Client: The target is a winged helix-turn-helix domain-containing protein from unclassified Thermoplasmata.

Target sequence: MRDVTVKFGNSAGKIWQVLNEKGCLKKDDIIQITNLNETDLHTGIGWLARENKISRQQDWYKLENTNLDSEIGTHAGRIWKILDIWGEADIETIKRLSDLDENQVHLAIGWLAKEDKIKLDEKNKFNLK

Starting minibinder: MTEKEKEYLLSEVRKLKTQEEFKELARKLYEESYKLFHIYLKAADKIEGEIDFDELLEIIDNQ

This is the structural model for those sequences.
């Protein structure tokens, strides 16, 4: 079993570093510079949003107090309730039960991981800690 | 949602006394109606922490 908290924190760190060096970047530029895939980008952004370290204006991300907390925090709470109700779920089940798209789910997962509230098993199912 | 659906959902929420009953109703609604399940779950989004059933009832009643 891997500790996804370490992985998601590392993704967040890479995003933080490129924004610190470049100021403001669009999502595609963050991907290009960091070589993160979409999943790791979104979990990293959610993690940074929970830390109150990232904002988004239109399509541009920068390091500042977050404006993403209301939306991502609400989605994180919904996913937390789903995991509490059903015990465990993979990404496809979370998408179905939450009525969220994959990017929204991964943003929320990064937020929950920063809160130390979730773990991932060897069958790619999320569980509450 | 229809008036009949709303009356049904409200009647089920009025019976809730425990957090485990909240979860049981969520599972039941998921089996019965995708529409009512998501109304119920999205109403719960507006309540932080443990579900206050009077607050849940009020949120659903205003829909």
């Amino acid at each position: 079993m891997r500790d996804v908290t370490v992985k998601f924190g590392n993704s967040a760190g890479k995003i933080w570093q490129v924004l610190n060096e470049k100021g403001c970047l669009k999502k595609d530029d963050i991907i290009q510079i960091t070589n993160l895939n979409e999943t790791d980008l979104h979990t990293g952004i959610g993690w940074l949003a929970r830390e109150n370290k990232i904002s988004r204006q239109q399509d541009w991300y920068k390091l500042e107090n977050t404006n993403l907390d209301s939306e991502i925090g609400t989605h994180a709470g919904r996913i937390w309730k789903i995991l509490d109700i059903w015990g465990e779920a993979d990404i496809e089940t979370i998408k179905r039960l939450s009525d969220l798209d994959e990017n929204q789910v991964h943003l929320a997962i990064g937020w929950l991981a920063k809160e130390d509230k979730i773990k991932l098993d060897e069958k790619n199912k999320f569980n509450l800690k | 949602m229809t008036e009949k659906e709303k009356e049904y959902l409200l009647s089920e929420v009025r019976k809730l006394k425990t957090q485990e009953e909240f979860k049981e109703l969520a599972r039941k609604l998921y089996e019965e109606s995708y529409k009512l399940f998501h109304i119920y779950l999205k109403a719960a989004d507006k309540i932080e922490g443990e579900i206050d059933f009077d607050e849940l009832l009020e949120i659903i009643d205003n829909q």

Consultant: All structures and binding outcomes here are predictions, with no experiments behind them.

Client: The first mutant changes binder aspartate 45 to proline and isoleucine 51 to lysine. Asp45, in helix 3, touches target Thr74 and salt-bridges Arg78; Ile51, in a loop, grazes target Lys81. What's the binding outcome?

Consultant: A large predicted reduction. Pro45 only brushes target Lys81, and Lys51 finds no lasting partner. New contacts with target Trp80 and Lys81 apparently cannot offset the lost salt bridge and possible helix distortion.

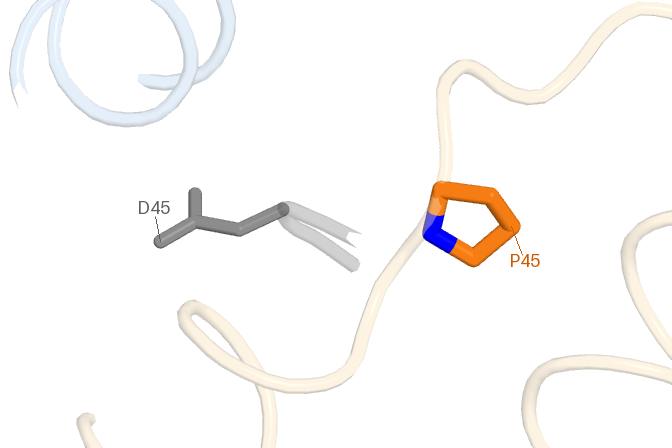
Aspartate 45 to proline, with the old side chain gray and the new orange; target residues, blue elsewhere, are too distant to appear. In every panel, a dashed line is a polar contact in that particular model; the description keeps to bonds found in a majority of the models.

Client: In binder helix 2, Lys23 salt-bridges target Asp84 and touches Ile85. Binder Arg27 lies against target Ile85 and Trp86, hydrogen-bonding to the Ile85 backbone. Should I prioritize lysine 23 to asparagine with arginine 27 to glutamine?

Consultant: No, predicted binding falls sharply, and no reliable complex emerges. The shorter, neutral side chains probably sacrifice both charge pairing and reach.

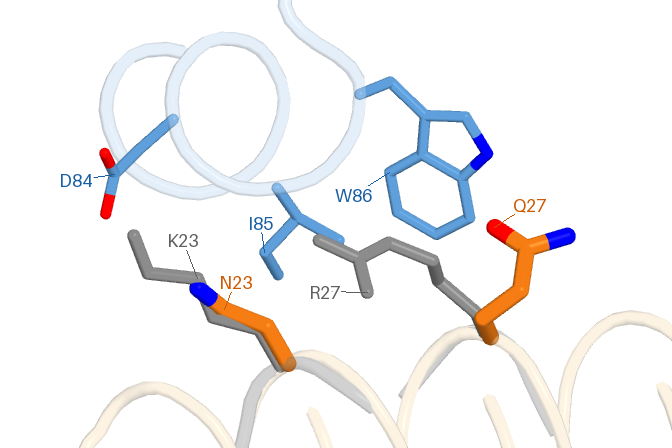
Lysine 23 to asparagine and arginine 27 to glutamine, overlaid on the earlier pose beside target Asp84, Ile85 and Trp86.

Client: Is arginine 27 to alanine with isoleucine 47 to leucine likely to hurt? Besides that arginine, it replaces a binder loop residue that skims target Lys81.

Consultant: Yes, it likely hurts badly. The binder's placement becomes uncertain. Alanine may be too small to cover target Ile85 and Trp86, though the loop change could contribute.

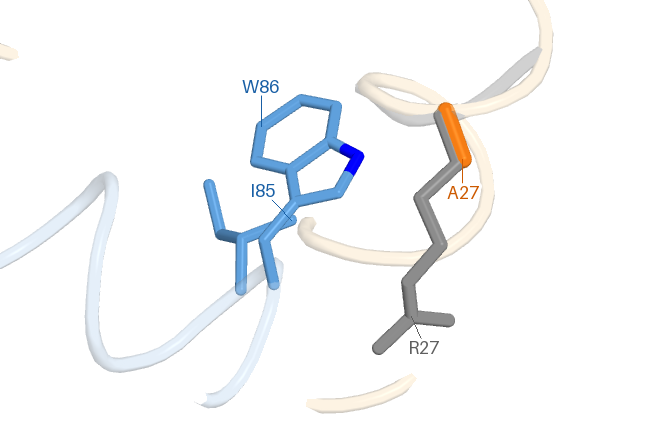
Arginine 27 to alanine, overlaid on the earlier pose beside target Ile85 and Trp86.

Client: Binder Tyr30 in helix 2 and Phe37 in helix 3 both rest on target Trp86 and Leu97, and the tyrosine hydrogen-bonds to target Arg96. Is tyrosine 30 to aspartate with phenylalanine 37 to tryptophan deleterious?

Consultant: Yes, severely so in the prediction, which finds no convincing bound arrangement. A charge may suit this hydrophobic patch poorly, and tryptophan may crowd it.

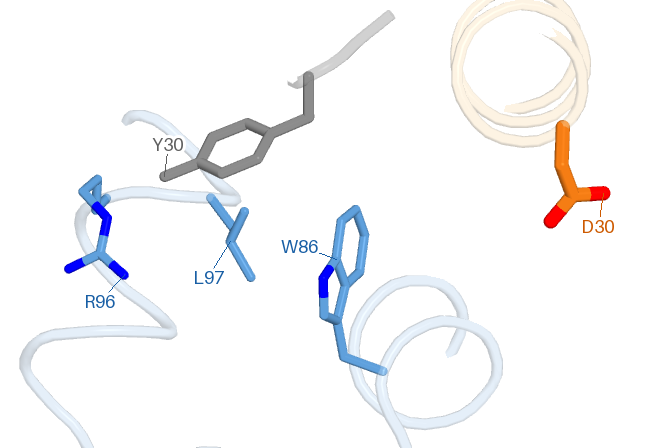
Tyrosine 30 to aspartate, overlaid on the earlier pose beside target Trp86, Arg96 and Leu97.

Client: What comes of phenylalanine 22 to glycine? This ring in binder helix 2 only grazes target Ile85.

Consultant: A large drop in predicted binding, with no dependable docking. So slight a contact hardly explains that; glycine may loosen the helix or leave a cavity within the binder.

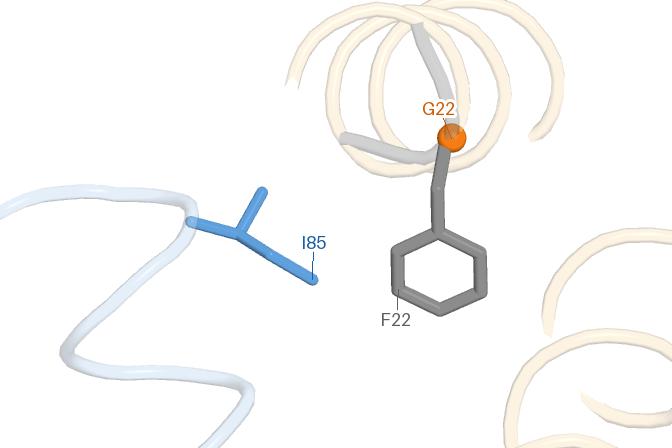
Phenylalanine 22 to glycine, overlaid on the earlier pose beside target Ile85.

Client: Should I prioritize lysine 42 to isoleucine? Lys42, in binder helix 3, leans on target Arg78 and salt-bridges Asp99.

Consultant: No, expected binding falls steeply, and the binder has no clear placement. Isoleucine cannot pair with target Asp99, and its branched shape is less suited to a helix; either could matter.

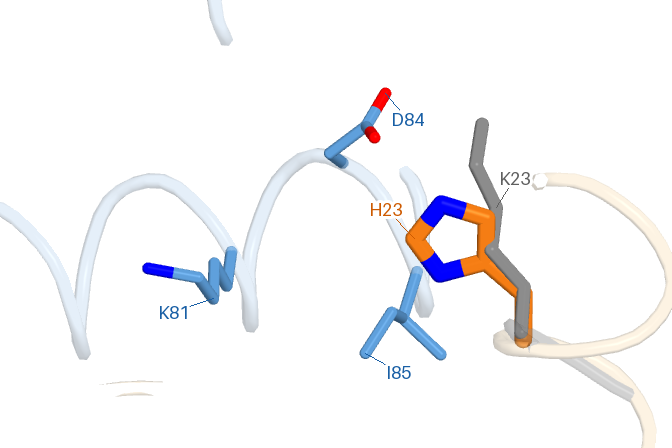
Lysine 23 to histidine, the change considered next, overlaid on the earlier pose beside target Lys81, Asp84 and Ile85.

Client: Would lysine 23 to histidine with phenylalanine 37 to leucine hurt? The binder's lysine pairs with target Asp84, and its phenylalanine covers target Trp86 and Leu97.

Consultant: Yes, the predicted harm is large, and no trustworthy complex forms. Mostly neutral histidine is probably a poor salt-bridge partner, while leucine offers less surface than the ring. Like the single change at binder position 42, this mutant is not kept.

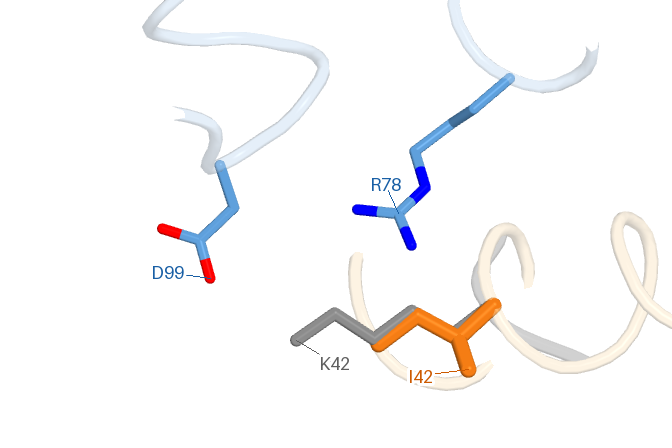
Lysine 42 to isoleucine, overlaid on the earlier pose beside target Arg78 and Asp99.

Client: Is glutamate 3 to lysine with alanine 44 to aspartate deleterious? Glu3, in binder helix 1, has no consistent target contact; Ala44, in helix 3, touches target Lys81.

Consultant: No, it is predicted to be advantageous, and both changes enter the baseline. Asp44 salt-bridges target Lys81 and hydrogen-bonds to it through its own backbone, while binder Tyr30 loses its bond to target Arg96. The charge pair may help, but its effect cannot be separated from that of Lys3.

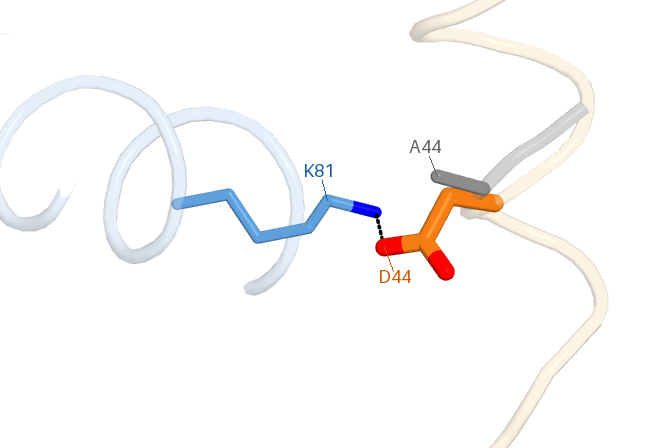
Alanine 44 to aspartate beside target Lys81.

Client: Binder Lys42 still pairs with target Asp99, and binder Asp45 now pairs with target Arg78 and Lys81. What's the outcome of lysine 42 to histidine with aspartate 45 to glutamine?

Consultant: A large predicted reduction. His42 keeps no stable contact, Gln45 merely brushes target Arg78, and binder His38 loses its hold on target Arg96, Leu97 and Asp99. Removing both charges plausibly unmoors helix 3.

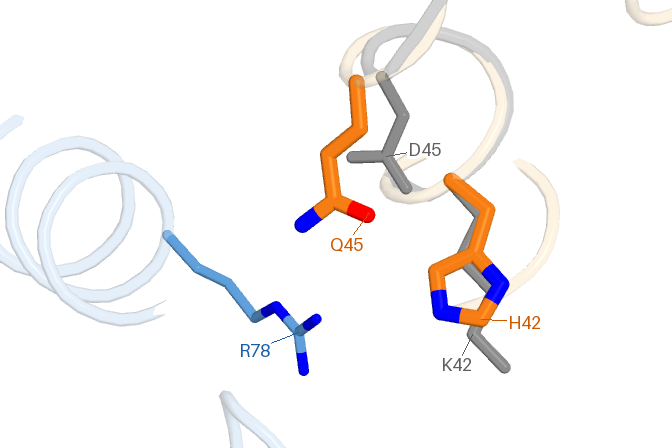
Lysine 42 to histidine and aspartate 45 to glutamine near target Arg78, with the old binder overlaid on the new pose.

Client: Should I prioritize alanine 26 to glutamine with histidine 38 to leucine? Ala26, in binder helix 2, sits against target Ile85. His38, in helix 3, touches target Asp99 and hydrogen-bonds to the backbone of Arg96 and Leu97.

Consultant: No, modelled binding falls heavily, leaving the docking unresolved. Glutamine may not fit alanine's space, and leucine's side chain cannot make those hydrogen bonds.

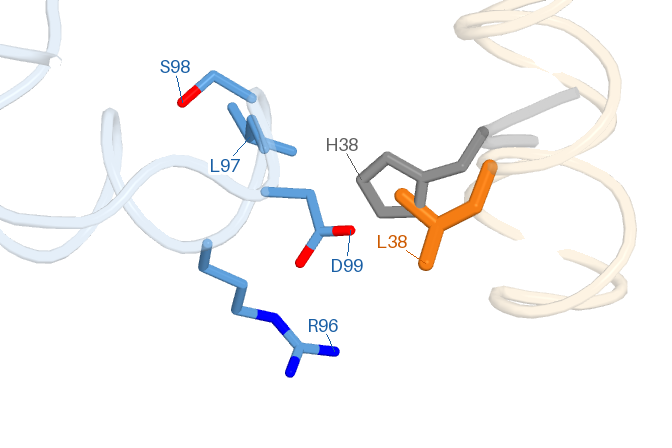
Histidine 38 to leucine beside target Arg96, Leu97, Ser98 and Asp99.

Client: Is phenylalanine 37 to tyrosine likely to hurt, given that this binder ring lies on target Trp86 and Leu97?

Consultant: No, it is predicted to help, and it joins the baseline. Tyr37 stays against target Leu97 and hydrogen-bonds to its backbone, though the Trp86 contact drops away. Binder Tyr30 regains its bond to target Arg96, and binder His38 trades its bond to target Leu97 for packing against Leu97 and Ser98. The hydroxyl probably adds an anchor while preserving the ring.

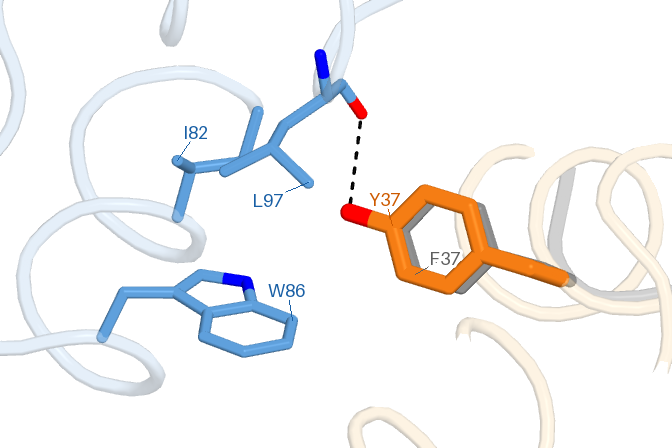
Phenylalanine 37 to tyrosine beside target Ile82, Trp86 and Leu97.

Client: Is arginine 27 to phenylalanine with leucine 41 to glutamine deleterious? Binder Arg27 covers target Ile85 and Trp86; Leu41, in binder helix 3, nestles against target Arg78 and Ile82.

Consultant: Yes, strongly, according to the prediction, and no credible bound position remains. Phenylalanine lacks arginine's hydrogen-bond donors, and glutamine puts a polar group on a greasy contact. Either could be responsible.

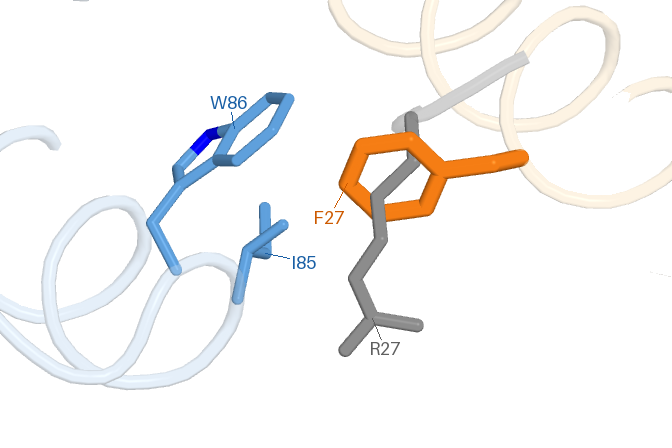
Arginine 27 to phenylalanine, overlaid on the earlier pose beside target Ile85 and Trp86.

Client: What about aspartate 44 to proline with aspartate 45 to proline? These binder residues salt-bridge target Lys81 and Arg78, respectively.

Consultant: A large loss of predicted binding, with no well-defined complex. Both charges disappear, and consecutive prolines probably disrupt the end of helix 3.

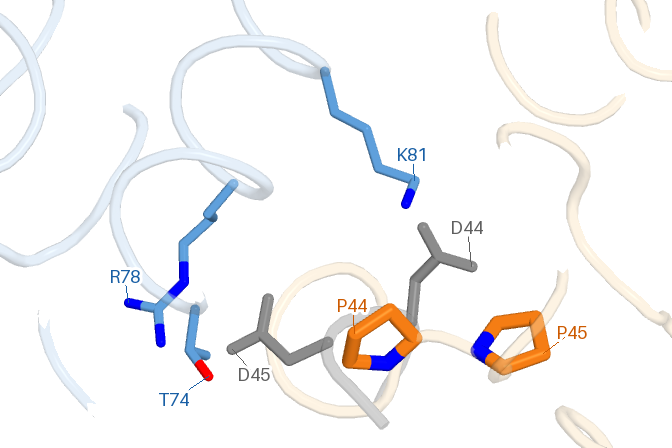
Aspartates 44 and 45 to proline, overlaid on the earlier pose beside target Thr74, Arg78 and Lys81.

Client: Should I prioritize phenylalanine 22 to tryptophan, where the binder just skims target Ile85?

Consultant: No, on this baseline predicted binding falls sharply. Trp22 also only skims that residue, so the contacts don't explain the loss.

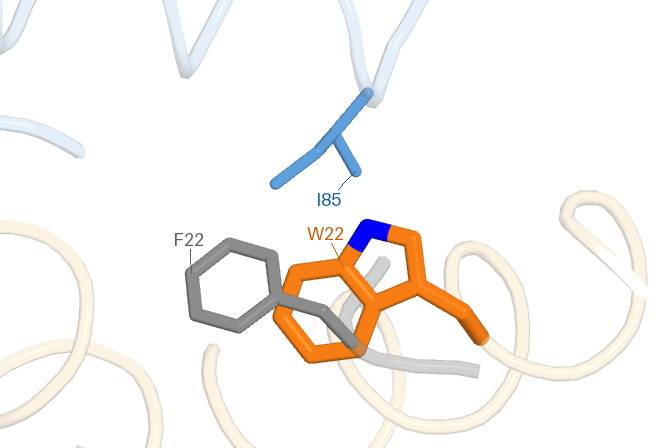
Phenylalanine 22 to tryptophan beside target Ile85.

Client: Is phenylalanine 22 to tryptophan with aspartate 44 to alanine likely to hurt? The binder's Phe22 grazes target Ile85, and its Asp44 pairs with target Lys81.

Consultant: No, it is expected to help, and this becomes the baseline. Trp22 now settles against target Ile85, while the backbones of binder Ala44 and Ile47 hydrogen-bond to target Lys81. Only position 44 differs from the previous mutant, so alanine is favored alongside Trp22, perhaps because it lets the binder sit differently.

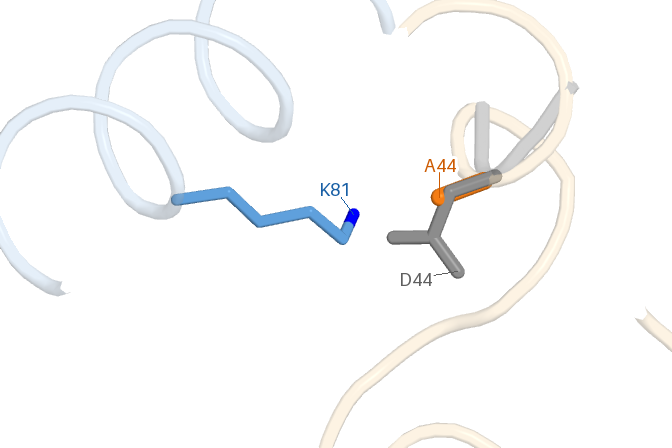
Aspartate 44 to alanine beside target Lys81.

Client: Is alanine 26 to serine with arginine 27 to tyrosine deleterious? Both binder residues touch target Ile85; the arginine also bonds to its backbone and meets target Trp86.

Consultant: Yes, predicted binding is worse. Those contacts persist, and binder Lys23 adds a bond to the backbone of target Asp84, so the contacts leave the decline unexplained.

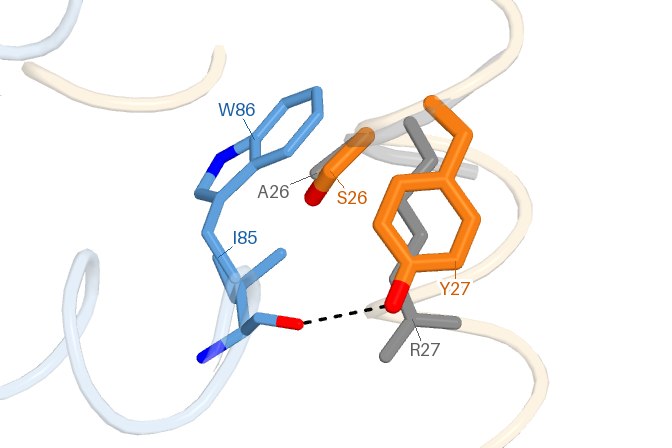
Alanine 26 to serine and arginine 27 to tyrosine beside target Ile85 and Trp86.

Client: What's the outcome of tyrosine 34 to phenylalanine? Tyr34, in binder helix 3, hydrogen-bonds to the backbone of target Arg96.

Consultant: No meaningful predicted shift, so the baseline keeps Tyr34. Phe34 rests against target Arg96, and binder His38 loses contact with target Ser98. Ring packing may compensate for the missing bond.

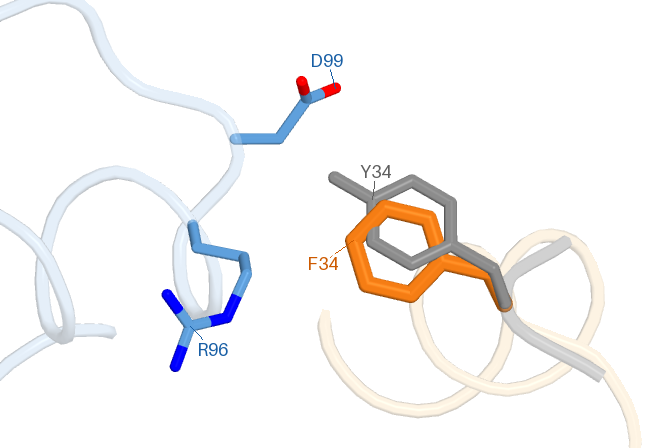
Tyrosine 34 to phenylalanine beside target Arg96 and Asp99.

Client: Which design comes out best overall?

Consultant: The one carrying glutamate 3 to lysine, phenylalanine 22 to tryptophan and phenylalanine 37 to tyrosine, with position 44 back at alanine. Its predicted binding is far better than the start's, and its interface is modelled with confidence.

Final sequence: MTKKEKEYLLSEVRKLKTQEEWKELARKLYEESYKLYHIYLKAADKIEGEIDFDELLEIIDNQ

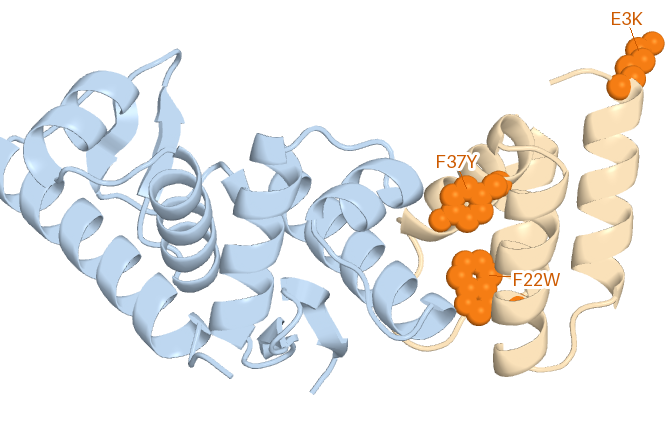
The final complex, with the target pale blue, the binder pale orange and side chains that differ from the start as orange spheres.

Client: What does this target want from a binder?

Consultant: The predictions favor a hydrophobic center flanked by complementary charges. Binder Trp22, small Ala26 and long Arg27 surround target Ile85. Binder Tyr30 and Tyr37 cover target Trp86 and Leu97, and binder Leu41 meets target Ile82. A hydroxyl on the ring helps at binder position 37 but seems dispensable at 34, while binder His38 offers another bond to the target backbone.

Around that center, they favor positive binder residues at 23 and 42, facing target Asp84 and Asp99, and a negative one at 45, facing target Arg78. Tryptophan at binder position 22 is favored with alanine at 44, but not with aspartate.

They argue against glycine at 22, prolines at the end of helix 3, neutralizing those flanking charges, replacing Arg27, and putting strongly polar side chains at 30 or 41. Most of those warnings come from paired changes, so individual blame remains uncertain.